A protein surface built largely from strands and loops poses a particular chemical problem. Its exposed backbone groups give up water only at a cost, so a partner must offer them well-aligned hydrogen bonds while also fitting the nonpolar and charged side chains nearby. In this case the surface belonged to 2,3,4,5-tetrahydropyridine-2,6-dicarboxylate N-acetyltransferase, and the partner was a 67-residue minibinder. Every structure and outcome described here came from comparing computed models, and none was measured.

Target sequence: MWFGAVLRGDNEPITIGEESNVQDGSVLHTDPGFALTVGSRVTIGHQAMLHGCTVGEGSLIGIQAVILNGARIGRNCLVGAGALVTEGKQFPDGVLIVGSPARVVRELDAQAIAAMHANTQHYVERAKRFAHELQLIHS

Starting binder: SMLVDVDGVMVAMQLFRDEDGRLMLAVQVGNERRNIEAAAEPRTVRVEDVTVEVRRRDGMVTIRSHR

In silico complex, binder last:
């Protein structure tokens, strides 16, 4: 579904690793000098906004999170629902990032990371089935 | 599906696998919708007045778009 929010994709590339999913309502945008890179096996939750940032493999971006130009989310991070990651902010691997403005709350243990990966795999399987059912829309 | 703003035009895009397992990018602008394979060689489609190039390399899909 489309929304009226307008973000510009000024010819910088958007790169998305395989087995990642971008859920409905999310908006991806780039600005000059700020390409958007999403690693493999990332879930981007509903209505998130990713703006010229980098998201490491295996991370989960919560519903309605906003990640601004130049920010870097490491591998296997959890960005909490509604978090605001401000411009240029850098986060290491394996952390829970929450708040507006966002900050590290704690490190994620192996069980939490495994749960995130299982969640992403679930969406990967659903997305494959959903995409097959929607092939008719490109008549 | 994701929304990409290309020079003021909202473009809906969705990555999916077809019945043969090929990774595809669906691109929709207004009422026009096209599919293009994310293959090792860059491939380009024009949907309305938006041009979209996609390639797949090393497990990554890169999308470039412009009007």
């Amino acid at each position: 579904m489309w929304f009226g929010a307008v973000l510009r994709g000024d010819n910088e590339p958007i790169t998305i690793g395989e087995e990642s999913n971008v859920q409905d309502g999310s908006v991806l945008h780039t600005d000059p000098g700020f390409a958007l890179t999403v690693g493999s096996r990332v879930t981007i939750g509903h209505q998130a906004m990713l703006h010229g940032c980098t998201v490491g493999e295996g991370s989960l971006i919560g519903i309605q999170a906003v990640i601004l130009n130049g920010a870097r989310i490491g591998r296997n991070c959890l960005v909490g629902a509604g978090a605001l990651v401000t411009e240029g902010k850098q986060f290491p691997d394996g952390v829970l990032i929450v708040g507006s403005p966002a900050r590290v709350v704690r490190e994620l243990d192996a069980q939490a990371i495994a749960a995130m990966h299982a969640n992403t795999q679930h969406y990967v399987e659903r997305a494959k089935r959903f995409a097959h059912e929607l092939q008719l829309i490109h008549s | 599906s994701m929304l990409v703003d290309v020079d003021g035009v909202m473009v809906a895009m969705q990555l999916f696998r077809d019945e043969d397992g090929r990774l595809m990018l669906a691109v929709q602008v207004g009422n026009e919708r096209r599919n293009i394979e994310a293959a090792a060689e860059p491939r380009t489609v024009r949907v309305e007045d938006v041009t979209v190039e996609v390639r797949r390399r090393d497990g990554m899909v890169t999308i470039r778009s412009h009007r």

The binder began by pairing two strands with the target. In its first strand, Leu3 made backbone hydrogen bonds to the target's Ser26 and Leu28, flanked by the nonpolar Met2 and Val4. In its seventh, Val61 and Ile63 paired with the target's Ile16 and Ile14. Each mutant was compared with the parent, meaning the best design up to that point. Below, swapped residues always belong to the binder, and the residues they touched belong to the target.

The first mutant had leucine in place of Glu19, a loop residue that only grazed the target's Gln135. The modelled interaction was essentially unchanged, and the parent was retained. In a shifted pose, Leu19 lay against Gln135 and formed a backbone hydrogen bond to it, but these contacts brought no evident net gain.

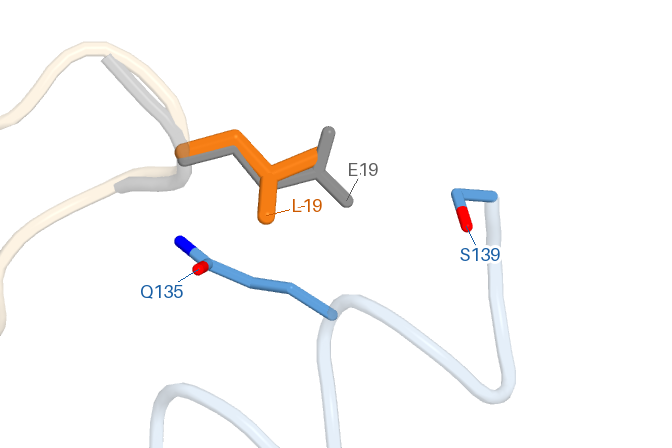
Leucine in place of Glu19 near the target's Gln135 and Ser139, with the old binder laid onto the new pose; in the close-ups the old side chain is gray, the new one orange and the target's residues blue. Dashes in these pictures mark polar contacts in a single prediction; a bond that most other predictions lack is treated as absent in the text.

Aspartate was next put in place of Ser65, which lay in the seventh strand in faint contact with Gly9 and Asn11. The calculation strongly disfavored it. The pose moved, and Asp65 rested against Asn11. A carboxylate is costly to remove from water and may have suited this loop poorly, although the contacts alone did not explain so large a loss.

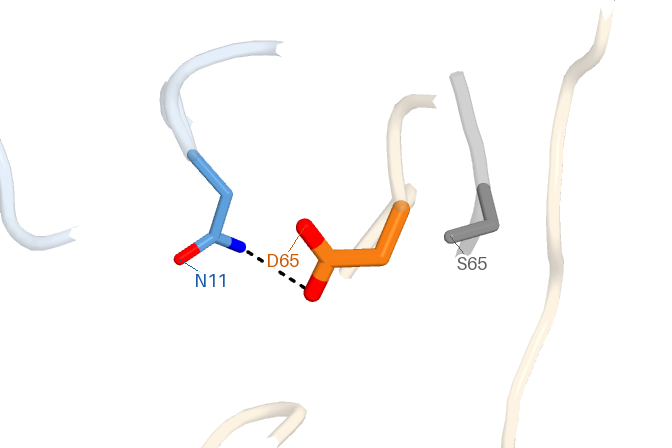
Aspartate in place of Ser65, beside the target's Asn11.

Another mutant combined isoleucine in place of Met2, lysine in place of Arg17 and glycine in place of Val61. Met2 had nestled against Ile16, Val22 and Leu28, Arg17 had brushed Glu18 and Ala131, and Val61 had paired with the backbone of Ile16. This mutant ranked far worse, and the model could not place it reliably. Glycine may have loosened the pairing strand, but the three effects could not be separated.

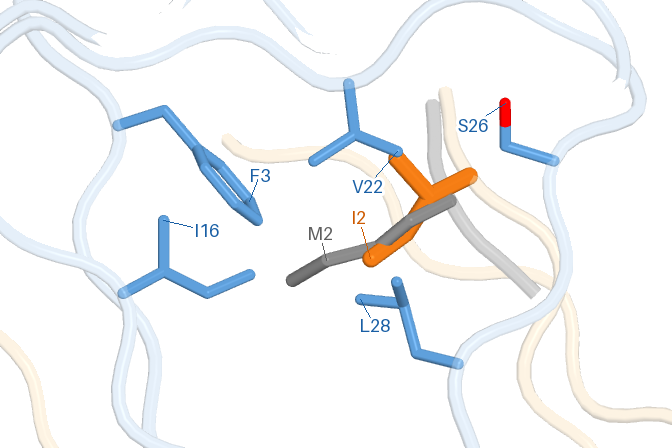
Isoleucine in place of Met2, with the target's Phe3, Ile16, Val22, Ser26 and Leu28.

Isoleucine in place of Met2 was then tried alone, against the same cluster of Ile16, Val22 and Leu28. It was predicted to weaken binding greatly. Ile2 still touched Val22 and Leu28 but no longer reached Ile16. Both side chains are nonpolar, so shape was the likely cause: methionine is long and flexible, whereas isoleucine is shorter and branches next to the backbone.

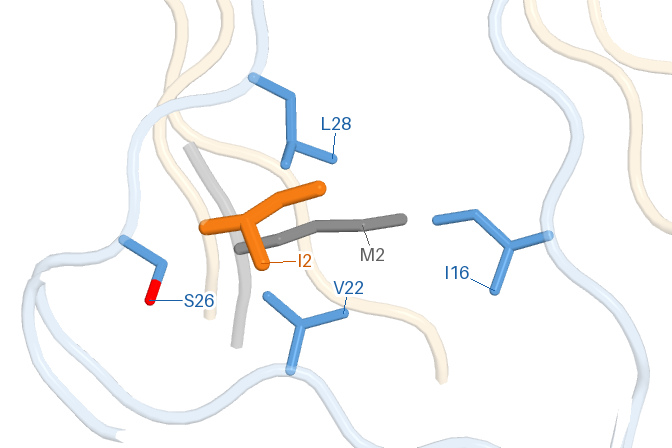
Isoleucine in place of Met2, among the target's Ile16, Val22, Ser26 and Leu28.

Glutamate in place of Asp5 came together with leucine in place of Gln14 and glutamate in place of Asn35. Of the old residues, only Asp5 had a steady contact, lying against Arg8. The modelled interaction got weaker. Glu5 paired with the backbone of Leu28 and both touched and hydrogen-bonded to His29, while Leu14 skimmed Ala131 and Leu134, and Glu35 skimmed Gln135. These added contacts left the decline unexplained.

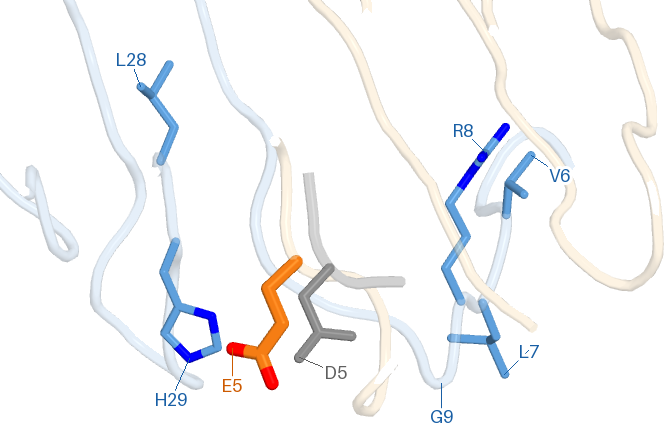
Glutamate in place of Asp5, with the target's Arg8, Leu28 and His29 among the residues drawn.

A further mutant carried histidine in place of Asp5, the neighbor of the target's Arg8, and valine in place of Ile36, which had no lasting contact. It was favored by the calculation and became the parent. The pose shifted, His5 paired with the backbone of Leu28, and it lay against His29 with a hydrogen bond. The backbone of the binder's Ser65 also bonded to Asn11, while Val36 stayed out of contact. Glu5 had made the same kinds of contacts in a mutant that ranked worse, so those alone could not explain the gain. A largely neutral ring may have fitted better than a carboxylate, but neither swap was tested by itself.

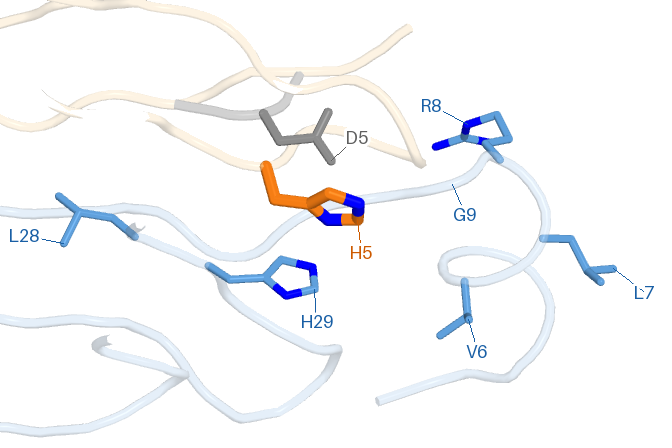
Histidine in place of Asp5, shown with the target's Val6 to Gly9, Leu28 and His29.

On this parent, tryptophan was put in place of Arg64, a seventh-strand residue resting on Pro13. The swap was predicted to strengthen binding and was carried forward. Trp64 covered both Pro13 and Arg8. The binder's Glu53 gained a salt bridge to Arg8, and its His66 settled against Arg8 while hydrogen-bonding to the backbone of Leu7, although its Met60 lost touch with Ile16. An indole offers a broad face to proline and arginine alike, and removing a positive charge probably eased the approach to Arg8.

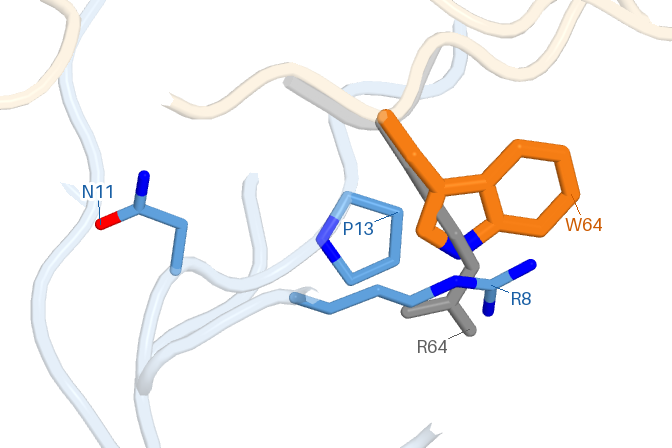
Tryptophan in place of Arg64, near the target's Arg8, Asn11 and Pro13.

Alanine in place of Leu3 was paired with glutamate in place of Asp7. Leu3 had lain on Val27 besides making its backbone bonds, and Asp7, in this parent, hydrogen-bonded to Asn11. The pair ranked much worse. Ala3 kept the same partners, but Glu7 scarcely reached Asn11, and the binder's His66 lost its hold on Leu7 and Arg8. Thinner cover over Val27, an overlong acid at position 7, or both could have been responsible.

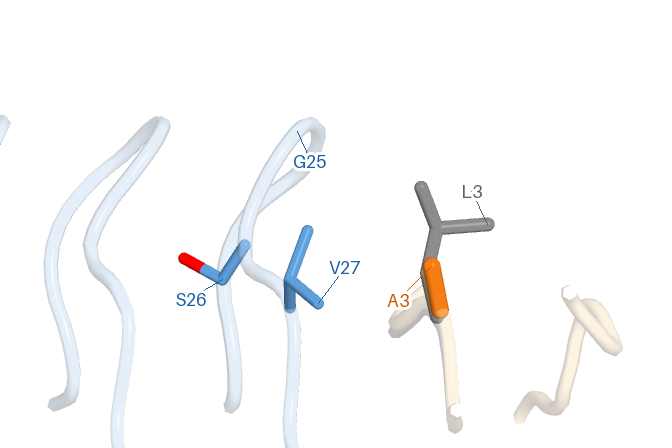
Alanine in place of Leu3, beside the target's Gly25, Ser26 and Val27.

Phenylalanine was also tried in place of Leu3, the residue bonded to Ser26 and Leu28 and resting on Val27. The calculation disfavored it. Phe3 preserved those contacts and added Gly25, yet the binder's His66 again came away from Leu7 and Arg8. The larger ring may have altered how the binder sat, gaining surface locally at a cost elsewhere.

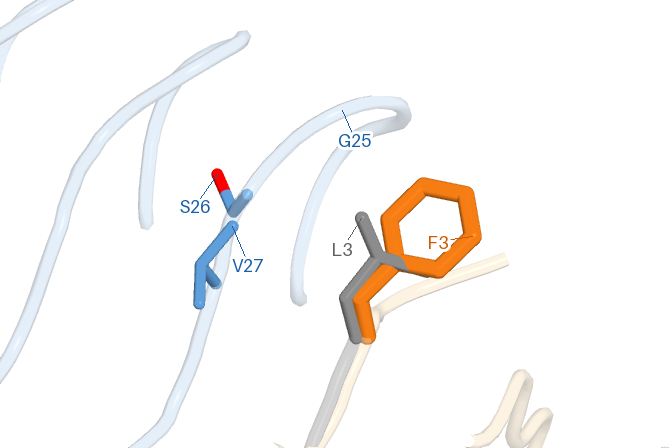
Phenylalanine in place of Leu3, with the target's Gly25, Ser26 and Val27.

The next mutant had aspartate in place of Glu53 and lysine in place of both Gly59 and Ile63. Glu53 had formed the salt bridge to Arg8, while Gly59 and Ile63 had made backbone bonds to Glu18 and Ile14. Predicted binding fell sharply, and no trustworthy pose emerged. A shortened acid, a less adaptable loop and a charge in the pairing strand were all plausible causes.

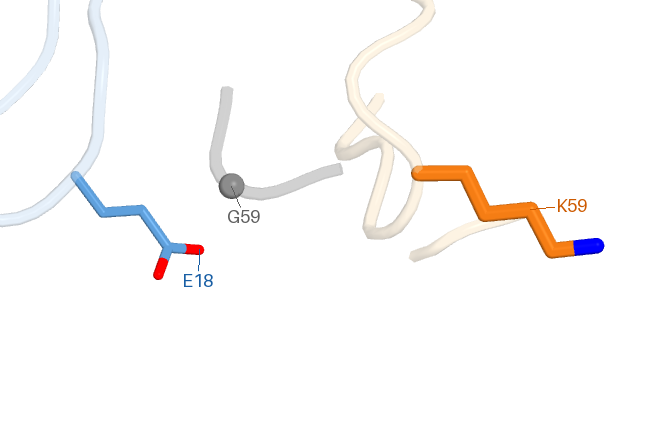
Lysine in place of Gly59 near the target's Glu18, with the mutant laid onto the parent's pose.

Isoleucine in place of Met2 returned, now with threonine in place of Trp64 and arginine in place of His66. The old residues had touched the nonpolar cluster, Arg8 and Pro13, and Leu7 and Arg8, respectively. This combination was heavily disfavored and left the binder's position uncertain. Ile2 had already been costly alone, so little could be inferred about the other swaps.

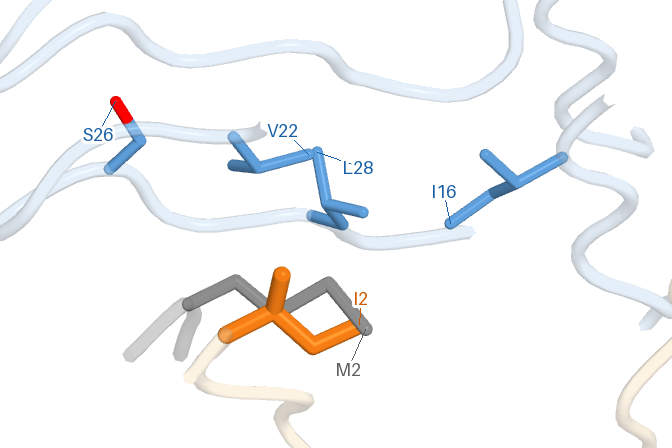
Isoleucine in place of Met2, shown against the target's Ile16, Val22, Ser26 and Leu28.

Phenylalanine was then put in place of both Leu23 and His66, with asparagine in place of Glu53. Leu23 had just brushed Glu18, Glu53 had bridged to Arg8, and His66 had contacted Leu7 and Arg8. The mutant ranked worse. Phe23 and Asn53 made no steady contacts, and Phe66 lay on Arg8 without the hydrogen bond to Leu7. The binder's Trp64 also lost Arg8, suggesting that the residues around this arginine depended on one another.

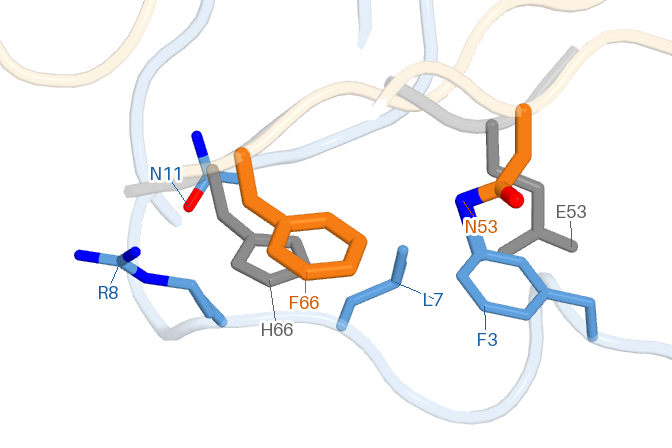
Phenylalanine in place of His66 and asparagine in place of Glu53, with the target's Phe3, Leu7, Arg8 and Asn11.

Serine in place of both Asp7 and Trp64 accompanied tryptophan in place of Glu53. The old residues had supplied, in turn, a hydrogen bond to Asn11, cover for Arg8 and Pro13, and the salt bridge to Arg8. The modelled interaction became much weaker. Both serines made only glancing contacts, Trp53 lay on Leu7, and the binder's His66 lost Leu7 and Arg8. Its Met60 regained Ile16, which apparently could not offset the loss of partners for Arg8.

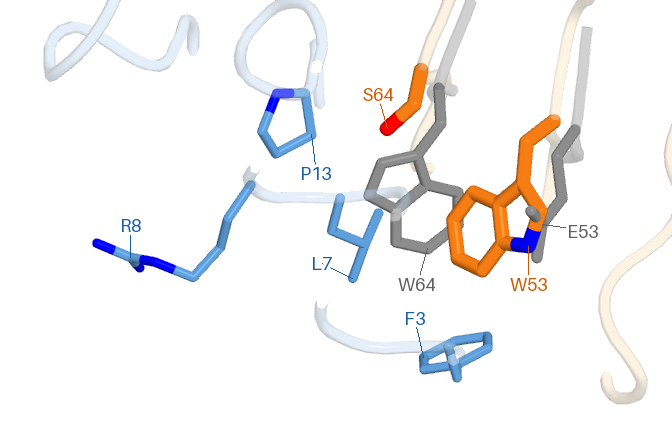
Serine in place of Trp64 and tryptophan in place of Glu53, near the target's Phe3, Leu7, Arg8 and Pro13.

Methionine in place of Arg56 and alanine in place of Gly59 changed two neighbors of the target's Glu18, which Arg56 had held by a salt bridge and Gly59 by backbone bonding. A large loss of binding was predicted, with no dependable pose. Glycine can adopt backbone angles that strain other residues, so the loop may have needed it, though the two swaps were confounded.

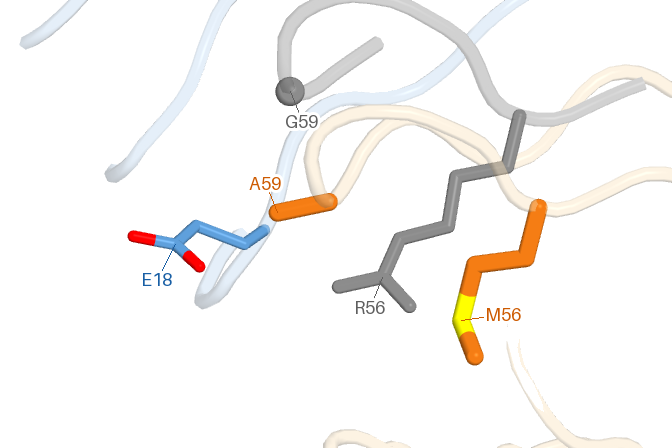
Alanine in place of Gly59 and methionine in place of Arg56, beside the target's Glu18.

Another mutant had proline in place of Ala12, glutamine in place of Glu19 and leucine in place of Arg56. Ala12 had no steady contact, Glu19 by now rested on Gln135, and Arg56 bridged to Glu18. It ranked better and became the parent. Gln19 added a backbone hydrogen bond to Gln135, Pro12 and Leu56 made no lasting contact, and the binder's Arg55 came near the like-charged Arg8. The contacts did not readily explain the gain, since Leu19 had earlier made a similar bond without benefit. The salt bridge to Glu18 was evidently dispensable here, which cast more suspicion on Ala59 in the preceding mutant.

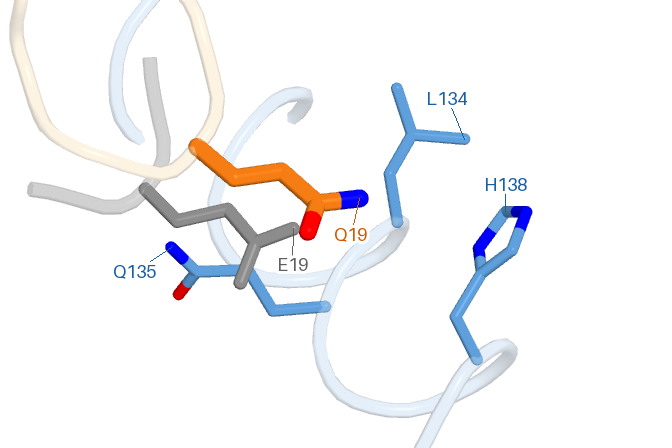
Glutamine in place of Glu19, with the target's Leu134, Gln135 and His138.

This parent then received arginine in place of Ser1, aspartate in place of Met2 and isoleucine in place of His66. Ser1 had bonded through its backbone to Asp24, Met2 had lain in the nonpolar cluster, and His66 had touched Leu7, Arg8 and Gly9. The calculation disfavored the mutant by a wide margin and gave no credible pose. A charge directed into the nonpolar cluster was a likely contributor, though it was not isolated.

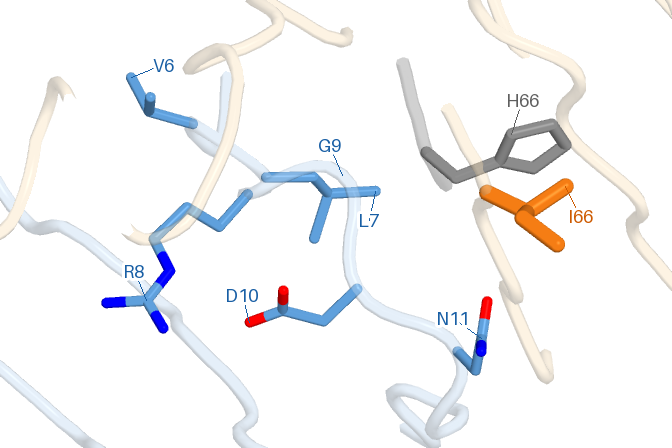
Isoleucine in place of His66, alongside the target's Val6 to Asn11.

The best design overall therefore carried His5, Pro12, Gln19, Val36, Leu56 and Trp64. It ranked far better than the starting binder, and its interface was predicted with confidence.

Final binder: SMLVHVDGVMVPMQLFRDQDGRLMLAVQVGNERRNVEAAAEPRTVRVEDVTVEVRLRDGMVTIWSHR

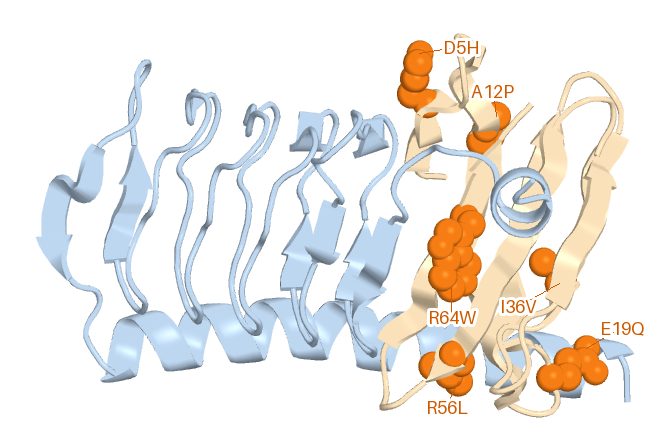
The whole final complex, with the target pale blue, the binder pale orange and the side chains that differ from the start as orange spheres.

The predictions favored a binder that kept both strands paired with the target, through positions 3 and 5 along Ser26 and Leu28, and through 59, 61 and 63 along Glu18, Ile16 and Ile14. Single swaps pointed to a long, flexible nonpolar side chain at position 2, leucine over phenylalanine at 3, a broad aromatic ring at 64 and serine over aspartate at 65. Combined swaps suggested, less firmly, histidine at 5, aspartate at 7 and glycine at 59, with glutamate at 53 and histidine at 66 joining Trp64 around the target's Arg8. Positions 19 and 56 appeared more tolerant. The changes to avoid, by these calculations, were early branching at position 2 and probably charge there, extra bulk at 3, an acid at 65, and swaps that stripped the target's Arg8 of its partners.